# Mutating a minibinder against an Actinomycetota thioredoxin family protein

The target was a thioredoxin family protein from Actinomycetota, possibly a single domain of it: MRVELPYFDGCPNWQLADQRPRDALIQAGRDDVRVEHRRVTTPEQAQAAGFRGSPTVLVDGRDPFADQDAPVGLSCRVFRTEAGLAGAPTVEQLFRVLS

The starting binder was an 84-residue miniprotein: MTKEEAKEELKKRLKEQGVDKEILKKYLPSFKIAAKINPFFQPRMRVTNGPDEPKNLSFGITYGIFEDGSKETAFKIIEEILND

Predicted complex (target, then binder):
Amino acid sequence: MRVELPYFDGCPNWQLADQRPRDALIQAGRDDVRVEHRRVTTPEQAQAAGFRGSPTVLVDGRDPFADQDAPVGLSCRVFRTEAGLAGAPTVEQLFRVLS
Amino acid sequence: MTKEEAKEELKKRLKEQGVDKEILKKYLPSFKIAAKINPFFQPRMRVTNGPDEPKNLSFGITYGIFEDGSKETAFKIIEEILND
């Protein structure tokens, strides 16, 4: 399993988006899985990565949170969670897509 | 579209998506930094549903009222909303 974190410079949530997937992997017994960071700066790079806003979490090259209407682009995402809108998915949400 | 019409449209979309002033205050400085660093940055925010939600119900705060050259106007409108 490959976990990637595409991001753009200046993203306010990248540290949170890094920590929560790592916590979810530990809870899943997958502390052997490395989280790889990828800087995205151009529309071409966003298209190649399937980057639909910052932060993005890719599992085996796919965004498990993507919807059909989400355009590729250098913009911001917030995530709807049980506790409201957040800058990254919750650890529980990530556990469900990583396990 | 006038600046006042754009402001009212943005307020409507923020309410529809559940983006309150606290969230907007949190992101505005980061939007300004990102826009300064990267000319391809789009001053937009998309609300993304969780994995247990219907994936076709995600809504973006997408407004075509701002071009790349209008980023300063977009930031001023956001600041006015925060001061209302």
């Amino acid at each position: 399993m490959r976990v990637e974190l595409p991001y753009f410079d200046g993203c306010p949530n990248w540290q949170l988006a890094d920590q929560r997937p790592r916590d979810a992997l530990i809870q899943a017994g997958r502390d052997d899985v490395r989280v790889e960071h990828r800087r995205v700066t151009t529309p071409e790079q966003a298209q190649a990565a399937g980057f639909r806003g910052s932060p993005t979490v890719l599992v085996d090259g796919r965004d498990p949170f993507a919807d059909q209407d989400a355009p590729v682009g250098l913009s911001c995402r917030v995530f709807r969670t049980e506790a409201g809108l957040a800058g990254a998915p919750t650890v529980e949400q990530l556990f469900r897509v990583l396990s | 579209m006038t600046k006042e019409e754009a402001k009212e449209e943005l307020k409507k979309r923020l309410k529809e998506q559940g983006v309150d002033k606290e969230i907007l205050k949190k992101y505005l400085p980061s939007f300004k930094i990102a826009a300064k660093i990267n000319p391809f940055f789009q001053p937009r925010m998309r609300v993304t549903n969780g994995p247990d939600e219907p994936k076709n119900l995600s809504f973006g705060i997408t407004y075509g009222i701002f071009e790349d050259g209008s980023k300063e106007t977009a930031f001023k409108i956001i600041e006015e909303i925060l001061n209302d």

The site consisted mostly of loops. In the starting model, a long binder loop ran beside target residues L74 to R80, pairing with them through backbone hydrogen bonds. The binder's second helix lay across target F8, P12, C76 and V78. Farther along the binder loop, P51 rested against target F65, Q93 and V97, while binder R46 and D52 formed salt bridges with target D67 and R96, respectively.

Nothing here was measured in a lab: the structures were predicted, and each effect was judged from the model's rating of the interface. A script chose the mutations and applied them to the template, meaning the best design up to that point.

## Design 1: G18W and Q42Y

Both mutations fell in binder loops. G18 only grazed target L85, and Q42 shared a backbone hydrogen bond with target L74.

Computed binding went down, and the starting sequence remained the template. The model could not place this variant on the target reliably, so there were no new contacts to interpret. Replacing glycine with tryptophan can strain a turn or cause crowding, but the tyrosine could equally have been responsible.

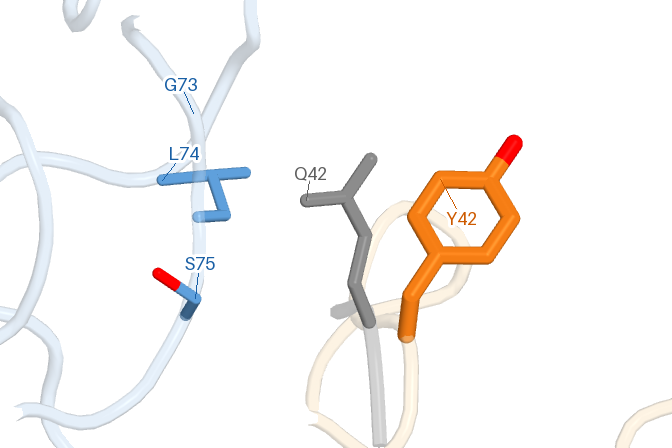
Binder mutation Q42Y near target G73, L74 and S75, with the old side chain in gray, the new one in orange and target residues in blue. The close-ups each come from a single predicted structure, whose polar contacts are dashed; some don't hold up in repeat predictions, and the text doesn't count them.

## Design 2: S30Y

Binder S30, in the second helix, sat against target P12 and was replaced with a much larger tyrosine.

Predicted binding was essentially unchanged, so the mutation was not kept. Y30 also lay against P12, while binder Y27 lost its packing with target P12 and N13. Aromatic rings often stack well on proline, but here one tyrosine may simply have taken over from another.

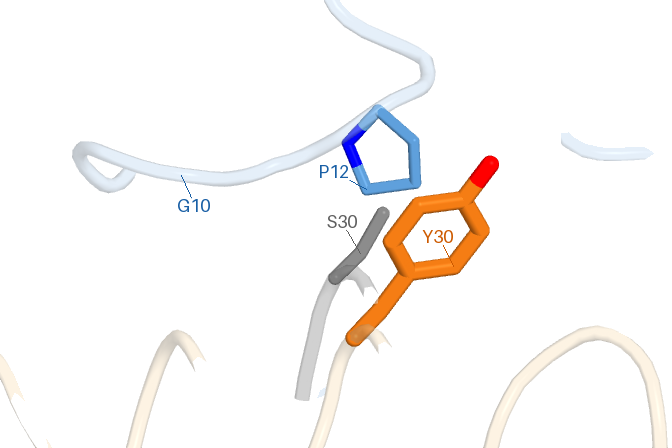
Binder mutation S30Y beside target G10 and P12.

## Design 3: F40W and K55E

This design changed two residues of the long binder loop. F40 leaned on target P43, and K55 donated a hydrogen bond to the backbone of target P64.

It performed on a par with the template in silico, and neither mutation was carried forward. W40 reached target T42 as well as P43, whereas E55, whose carboxylate cannot replace lysine as a donor, found no lasting partner. Either both changes mattered little, or a gain from one offset a loss from the other.

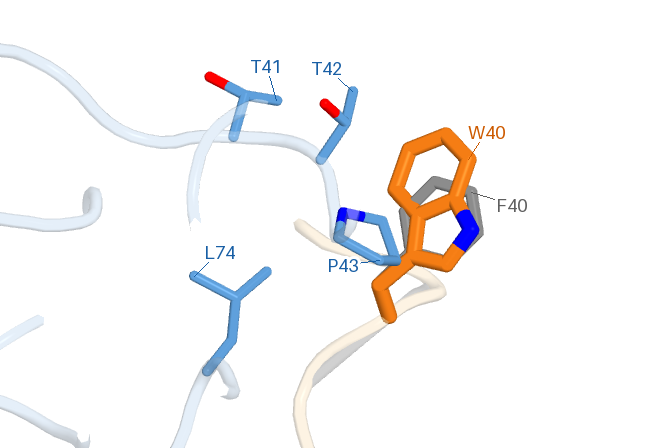
Binder mutation F40W with target T41, T42, P43 and L74.

## Design 4: F40V

Here the binder's F40, the ring resting on target P43, was shortened to a branched valine with no accompanying change.

The result was a poorer predicted binder and was dropped. No trustworthy bound arrangement emerged, so contacts could not show why. Since tryptophan had been tolerated in design 3, a reasonable inference was that this position needed a broad aromatic surface and that hydrophobicity alone was insufficient.

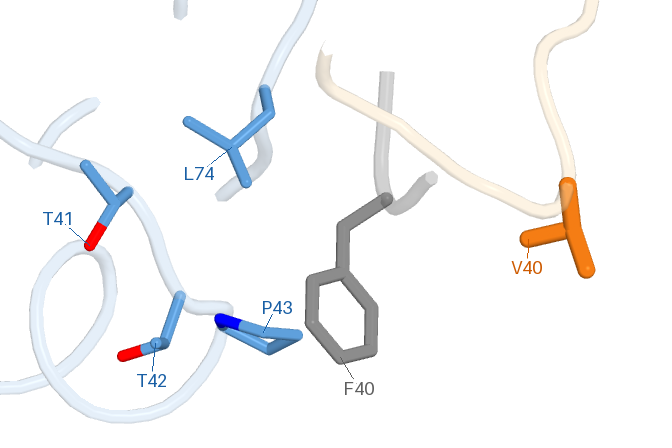
The F40V variant overlaid on the earlier design's pose, near target T41, T42, P43 and L74.

## Design 5: P29K and S30Y

Two neighbors in the binder's second helix changed together. P29 had no consistent contact with the target, and S30 touched target P12.

This pair outperformed the template in silico and took its place. K29 did not engage the target, and Y30 lay on P12. Binder Y27 shifted its packing from target P12 and N13 to C76 and gained a hydrogen bond to the backbone of target R77, while binder V47 lost contact with target V78.

Because S30Y alone had been neutral, the difference pointed to P29K, acting by itself or together with the tyrosine. Proline lacks the backbone NH used in helical hydrogen bonding, so removing it may have let the helix settle better against the target.

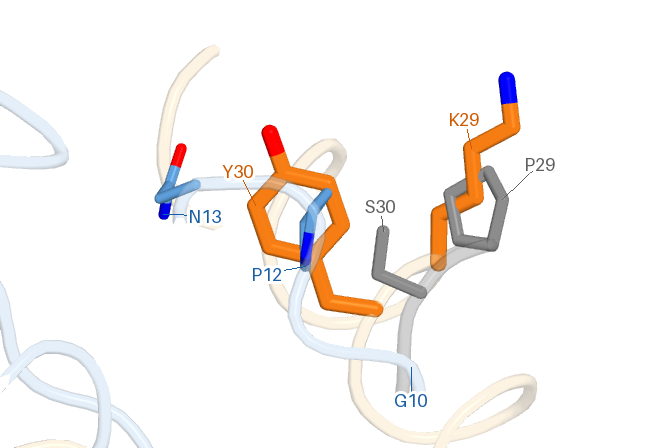
Binder mutations P29K and S30Y alongside target G10, P12 and N13.

## Design 6: N49A

Binder loop residue N49, which hydrogen-bonded to target R80, was trimmed to alanine.

Computed binding held steady, and the template kept its asparagine. A49 merely brushed target F65 and R80, and binder R46 stopped packing against target P71. The lost hydrogen bond was probably worth little, as often happens when water can satisfy the same polar groups.

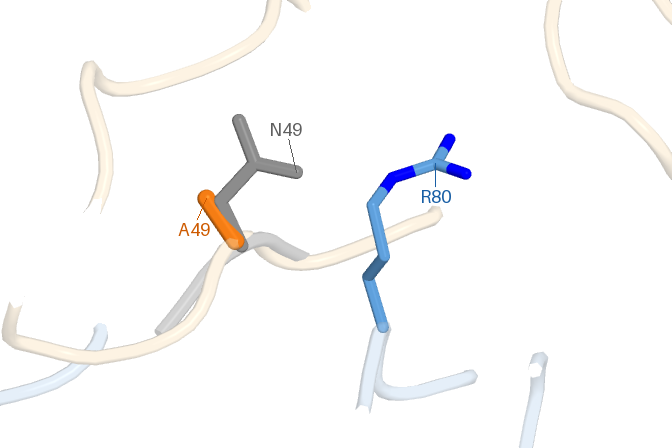
Binder mutation N49A next to target R80.

## Design 7: I33Y and I37L

Both isoleucines belonged to the binder's second helix. In the template, I33 made only glancing contact with target G10, as did I37 with target D9 and G10.

The design was neither a better nor a poorer predicted binder and was set aside. Y33 now fitted against G10, and L37 against D9. A glycine and a charged aspartate offer little hydrophobic surface, which may be why closer contact brought no benefit.

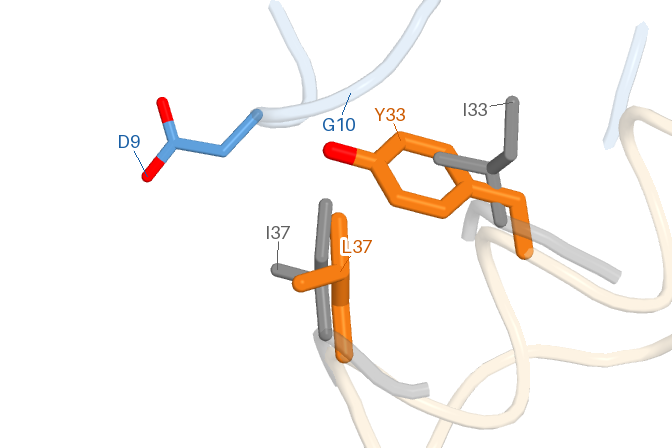
Binder mutations I33Y and I37L near target D9 and G10.

## Design 8: D52E

Binder loop residue D52 formed a salt bridge with target R96. Glutamate preserved the charge and lengthened the side chain by a methylene group.

In silico the two versions were about level, so D52 stayed. E52 retained the salt bridge and also lay along R96. The flexible arginine could apparently accommodate either length of acid.

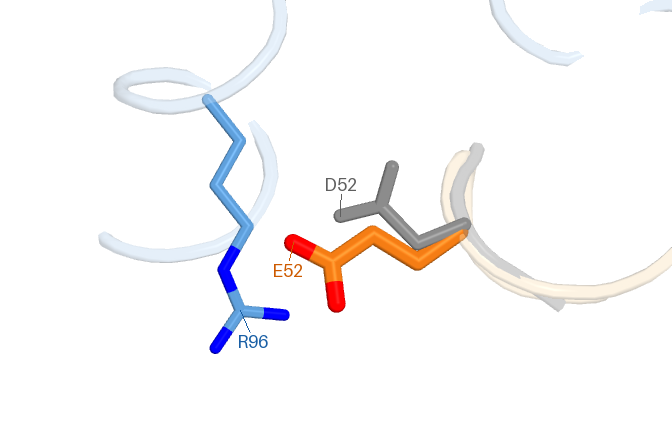
Binder mutation D52E with target R96.

## Design 9: M45F

M45, in the binder loop running beside the target, rested on target V78. It was exchanged for a more rigid phenylalanine.

There was no clear change in computed binding, and the template stood. F45 still covered V78, but binder R44 and R46 lost their backbone hydrogen bonds with target C76. Either hydrophobic side chain seemed adequate for the valine, and this part of the backbone pairing appeared to be dispensable.

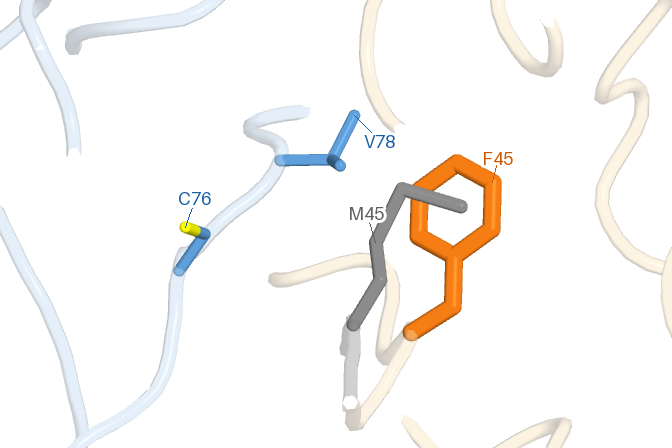
Binder mutation M45F beside target C76 and V78.

## Design 10: F31L and F41Y

These two binder phenylalanines both touched target C76. F31 approached from the second helix, while F41, in the loop, also contacted target F8, L74 and S75.

The variant underperformed in silico and was discarded. L31 hardly reached C76, and Y41 lost it while keeping its other partners. Binder T48 gained a hydrogen bond to target R77, evidently without making up the difference. Removing a ring at 31 or adding a polar hydroxyl at 41 could have disturbed this hydrophobic cluster, but the two effects could not be separated.

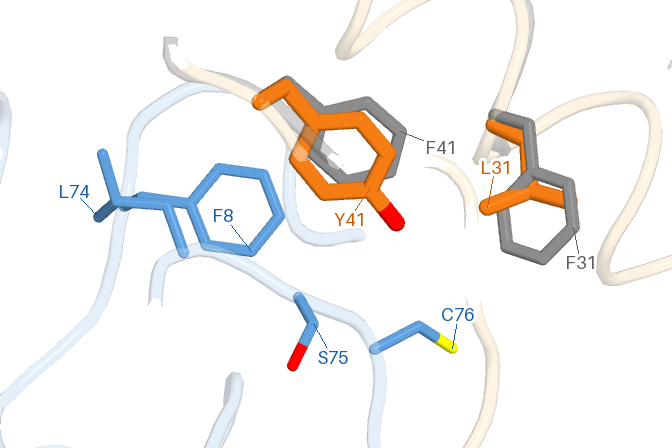
Binder mutations F31L and F41Y among target F8, L74, S75 and C76.

## Design 11: Y27F and I33M

On the binder's second helix, Y27 lay against target C76 and V78 and hydrogen-bonded to the backbone of target R77. I33 only skimmed target G10.

Computed binding dropped, so neither mutation was retained. F27, lacking the hydroxyl, kept only the V78 contact, and M33 remained at the fringe of G10. Binder F41 also lost target L74, and the backbone bonds from binder R44 and R46 to target C76 disappeared. The hydroxyl plausibly anchored the ring, although Y27F was not tested alone and I33M may have contributed.

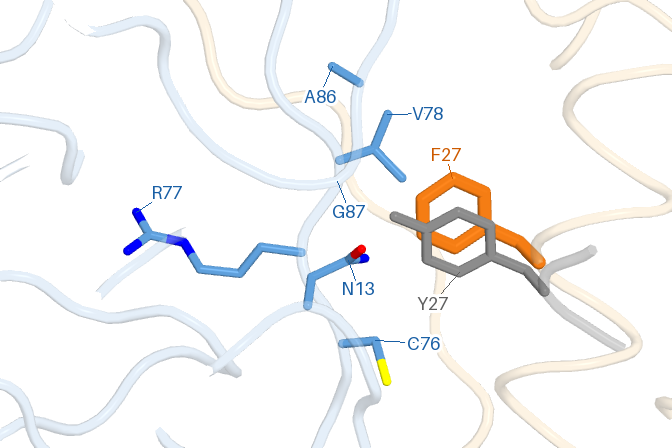
Binder mutation Y27F with target N13, C76, R77, V78, A86 and G87.

## Design 12: G69M

Binder G69 sat in a loop and had no regular partner on the target. It was changed to methionine.

This gave a better predicted binder, which became the template. M69 also stayed clear of the target. Elsewhere, binder Y27 gained packing with target R77 and binder V47 with target L85, while binder R46 lost target P71 and the backbone bonds from R44 and R46 to target C76 vanished. These mixed changes did not explain the gain, though an indirect effect on the binder's shape or flexibility was possible.

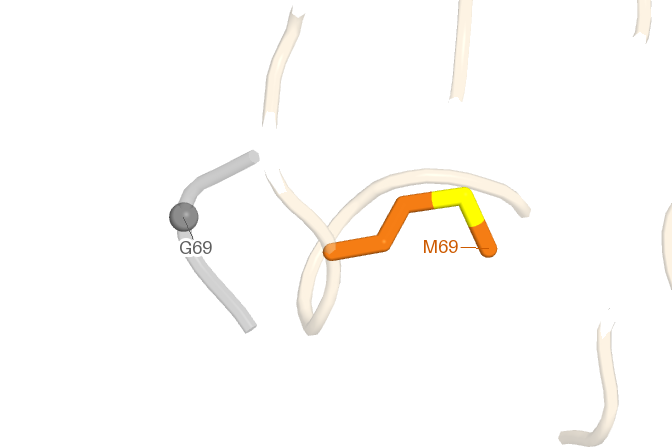
Binder mutation G69M, with the old binder overlaid on the new pose and no target residue near enough to draw.

## Design 13: N49A

The alanine mutation was now made in the template carrying M69, where binder N49 still hydrogen-bonded to target R80.

Predicted binding again stayed about the same, and N49 was retained. A49 had only marginal contact with target F65 and R80, and binder R46 picked up packing against target D69. A neutral result in both backgrounds strengthened the inference that the asparagine's hydrogen bond added little.

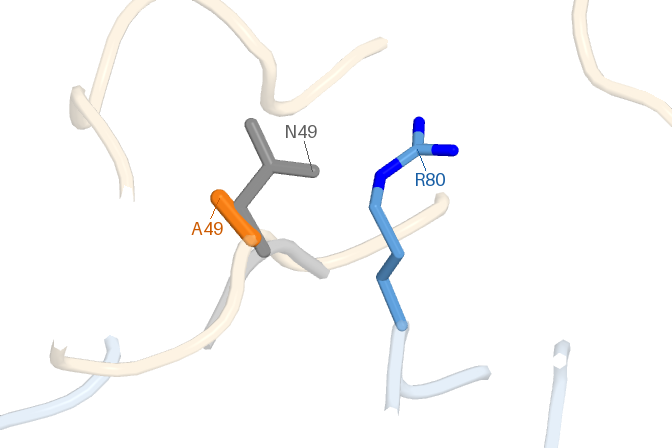
Binder mutation N49A shown with target R80.

## Design 14: I23W

Binder I23, in the second helix, nestled against target L85 and was enlarged to tryptophan.

Computed binding went down, leaving the template as it was. W23 spread over target V78, L85 and A86, but binder V47 lost its own contact with L85. The bulky ring may have crowded the neighboring binder loop, costing more than its wider reach returned.

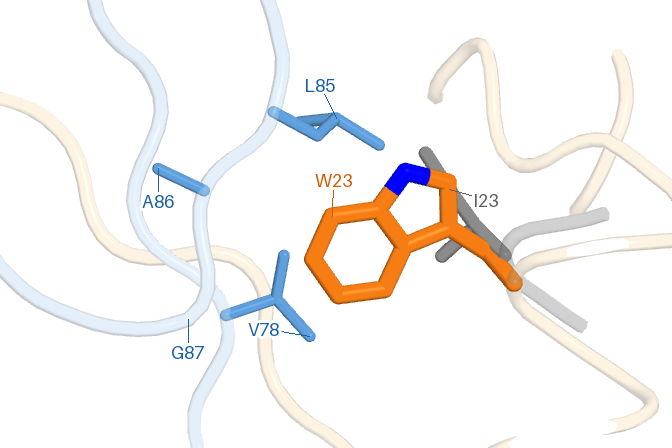
Binder mutation I23W near target V78, L85, A86 and G87.

## Design 15: F31W

F31, which met target C76 from the binder's second helix, was replaced with the larger aromatic tryptophan.

The design outperformed the template by a wide margin in silico and was adopted. Yet W31 made only faint contact with C76. Binder P51 gained packing with target R96, while the hydrogen bond from binder Y27 to target N13 and the backbone bond between binder R46 and target V78 were lost.

The gain belonged to this single mutation, but the contacts did not account for it. Leucine had been similarly distant from C76 in design 10, so one possibility was that the larger ring filled space within the binder and supported its binding face.

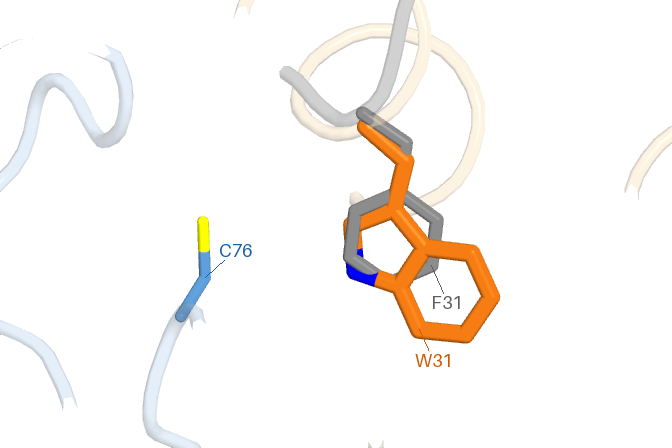
Binder mutation F31W beside target C76.

## Design 16: F40S

Binder loop residue F40, still lying on target P43, was changed to a small, polar serine.

The variant was a poorer predicted binder and was not kept. S40 still touched P43, and binder T48 gained a hydrogen bond to the backbone of target V78. Taken with the valine and tryptophan designs, this suggested that covering the proline with an aromatic face mattered more than simply reaching it.

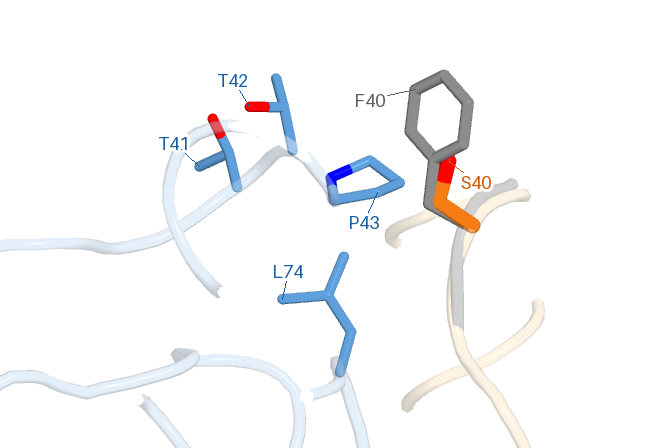
Binder mutation F40S near target T41, T42, P43 and L74.

## The final binder and what the target favored

The best sequence overall came from design 15: MTKEEAKEELKKRLKEQGVDKEILKKYLKYWKIAAKINPFFQPRMRVTNGPDEPKNLSFGITYGIFEDMSKETAFKIIEEILND

It carried P29K, S30Y, F31W and G69M, and was a far better predicted binder than the starting sequence, with a confidently modelled interface.

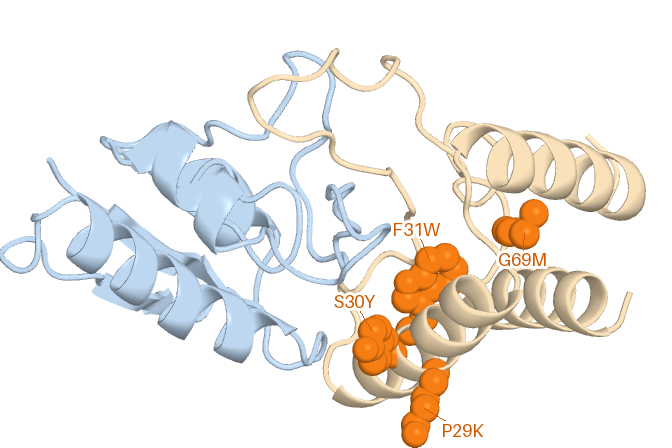
The whole final complex, with the target in pale blue, the binder in pale orange and side chains that differ from the start as orange spheres.

The predictions favored a binder loop paired with the target's backbone, through binder Q42 at target L74 and binder T48 at target V78 and R80. In the final model, binder R46 met target D67, P51 sat against target F65 and V97, and D52 paired with target R96. Of these, only position 52 was varied alone, and either acid served.

Around that loop, the predictions favored aromatic side chains on the binder, most clearly tryptophan at 31 and a ring at 40 over target P43. Paired mutations gave more tentative support to tyrosine at 27, bonding to the target's R77 backbone, and phenylalanine at 41, beside target F8. Methionine or phenylalanine at 45 suited target V78. Residues away from the contact surface also counted: lysine in place of proline at 29, in the presence of Y30, and methionine in place of glycine at 69.

The changes to avoid, by these predictions, were small residues at binder position 40, tryptophan at 23, and the pairs G18W with Q42Y, F31L with F41Y, and Y27F with I33M. Extra packing near target D9 and G10 brought no computed benefit, and touching more of the target was not in itself a sign of a better predicted binder.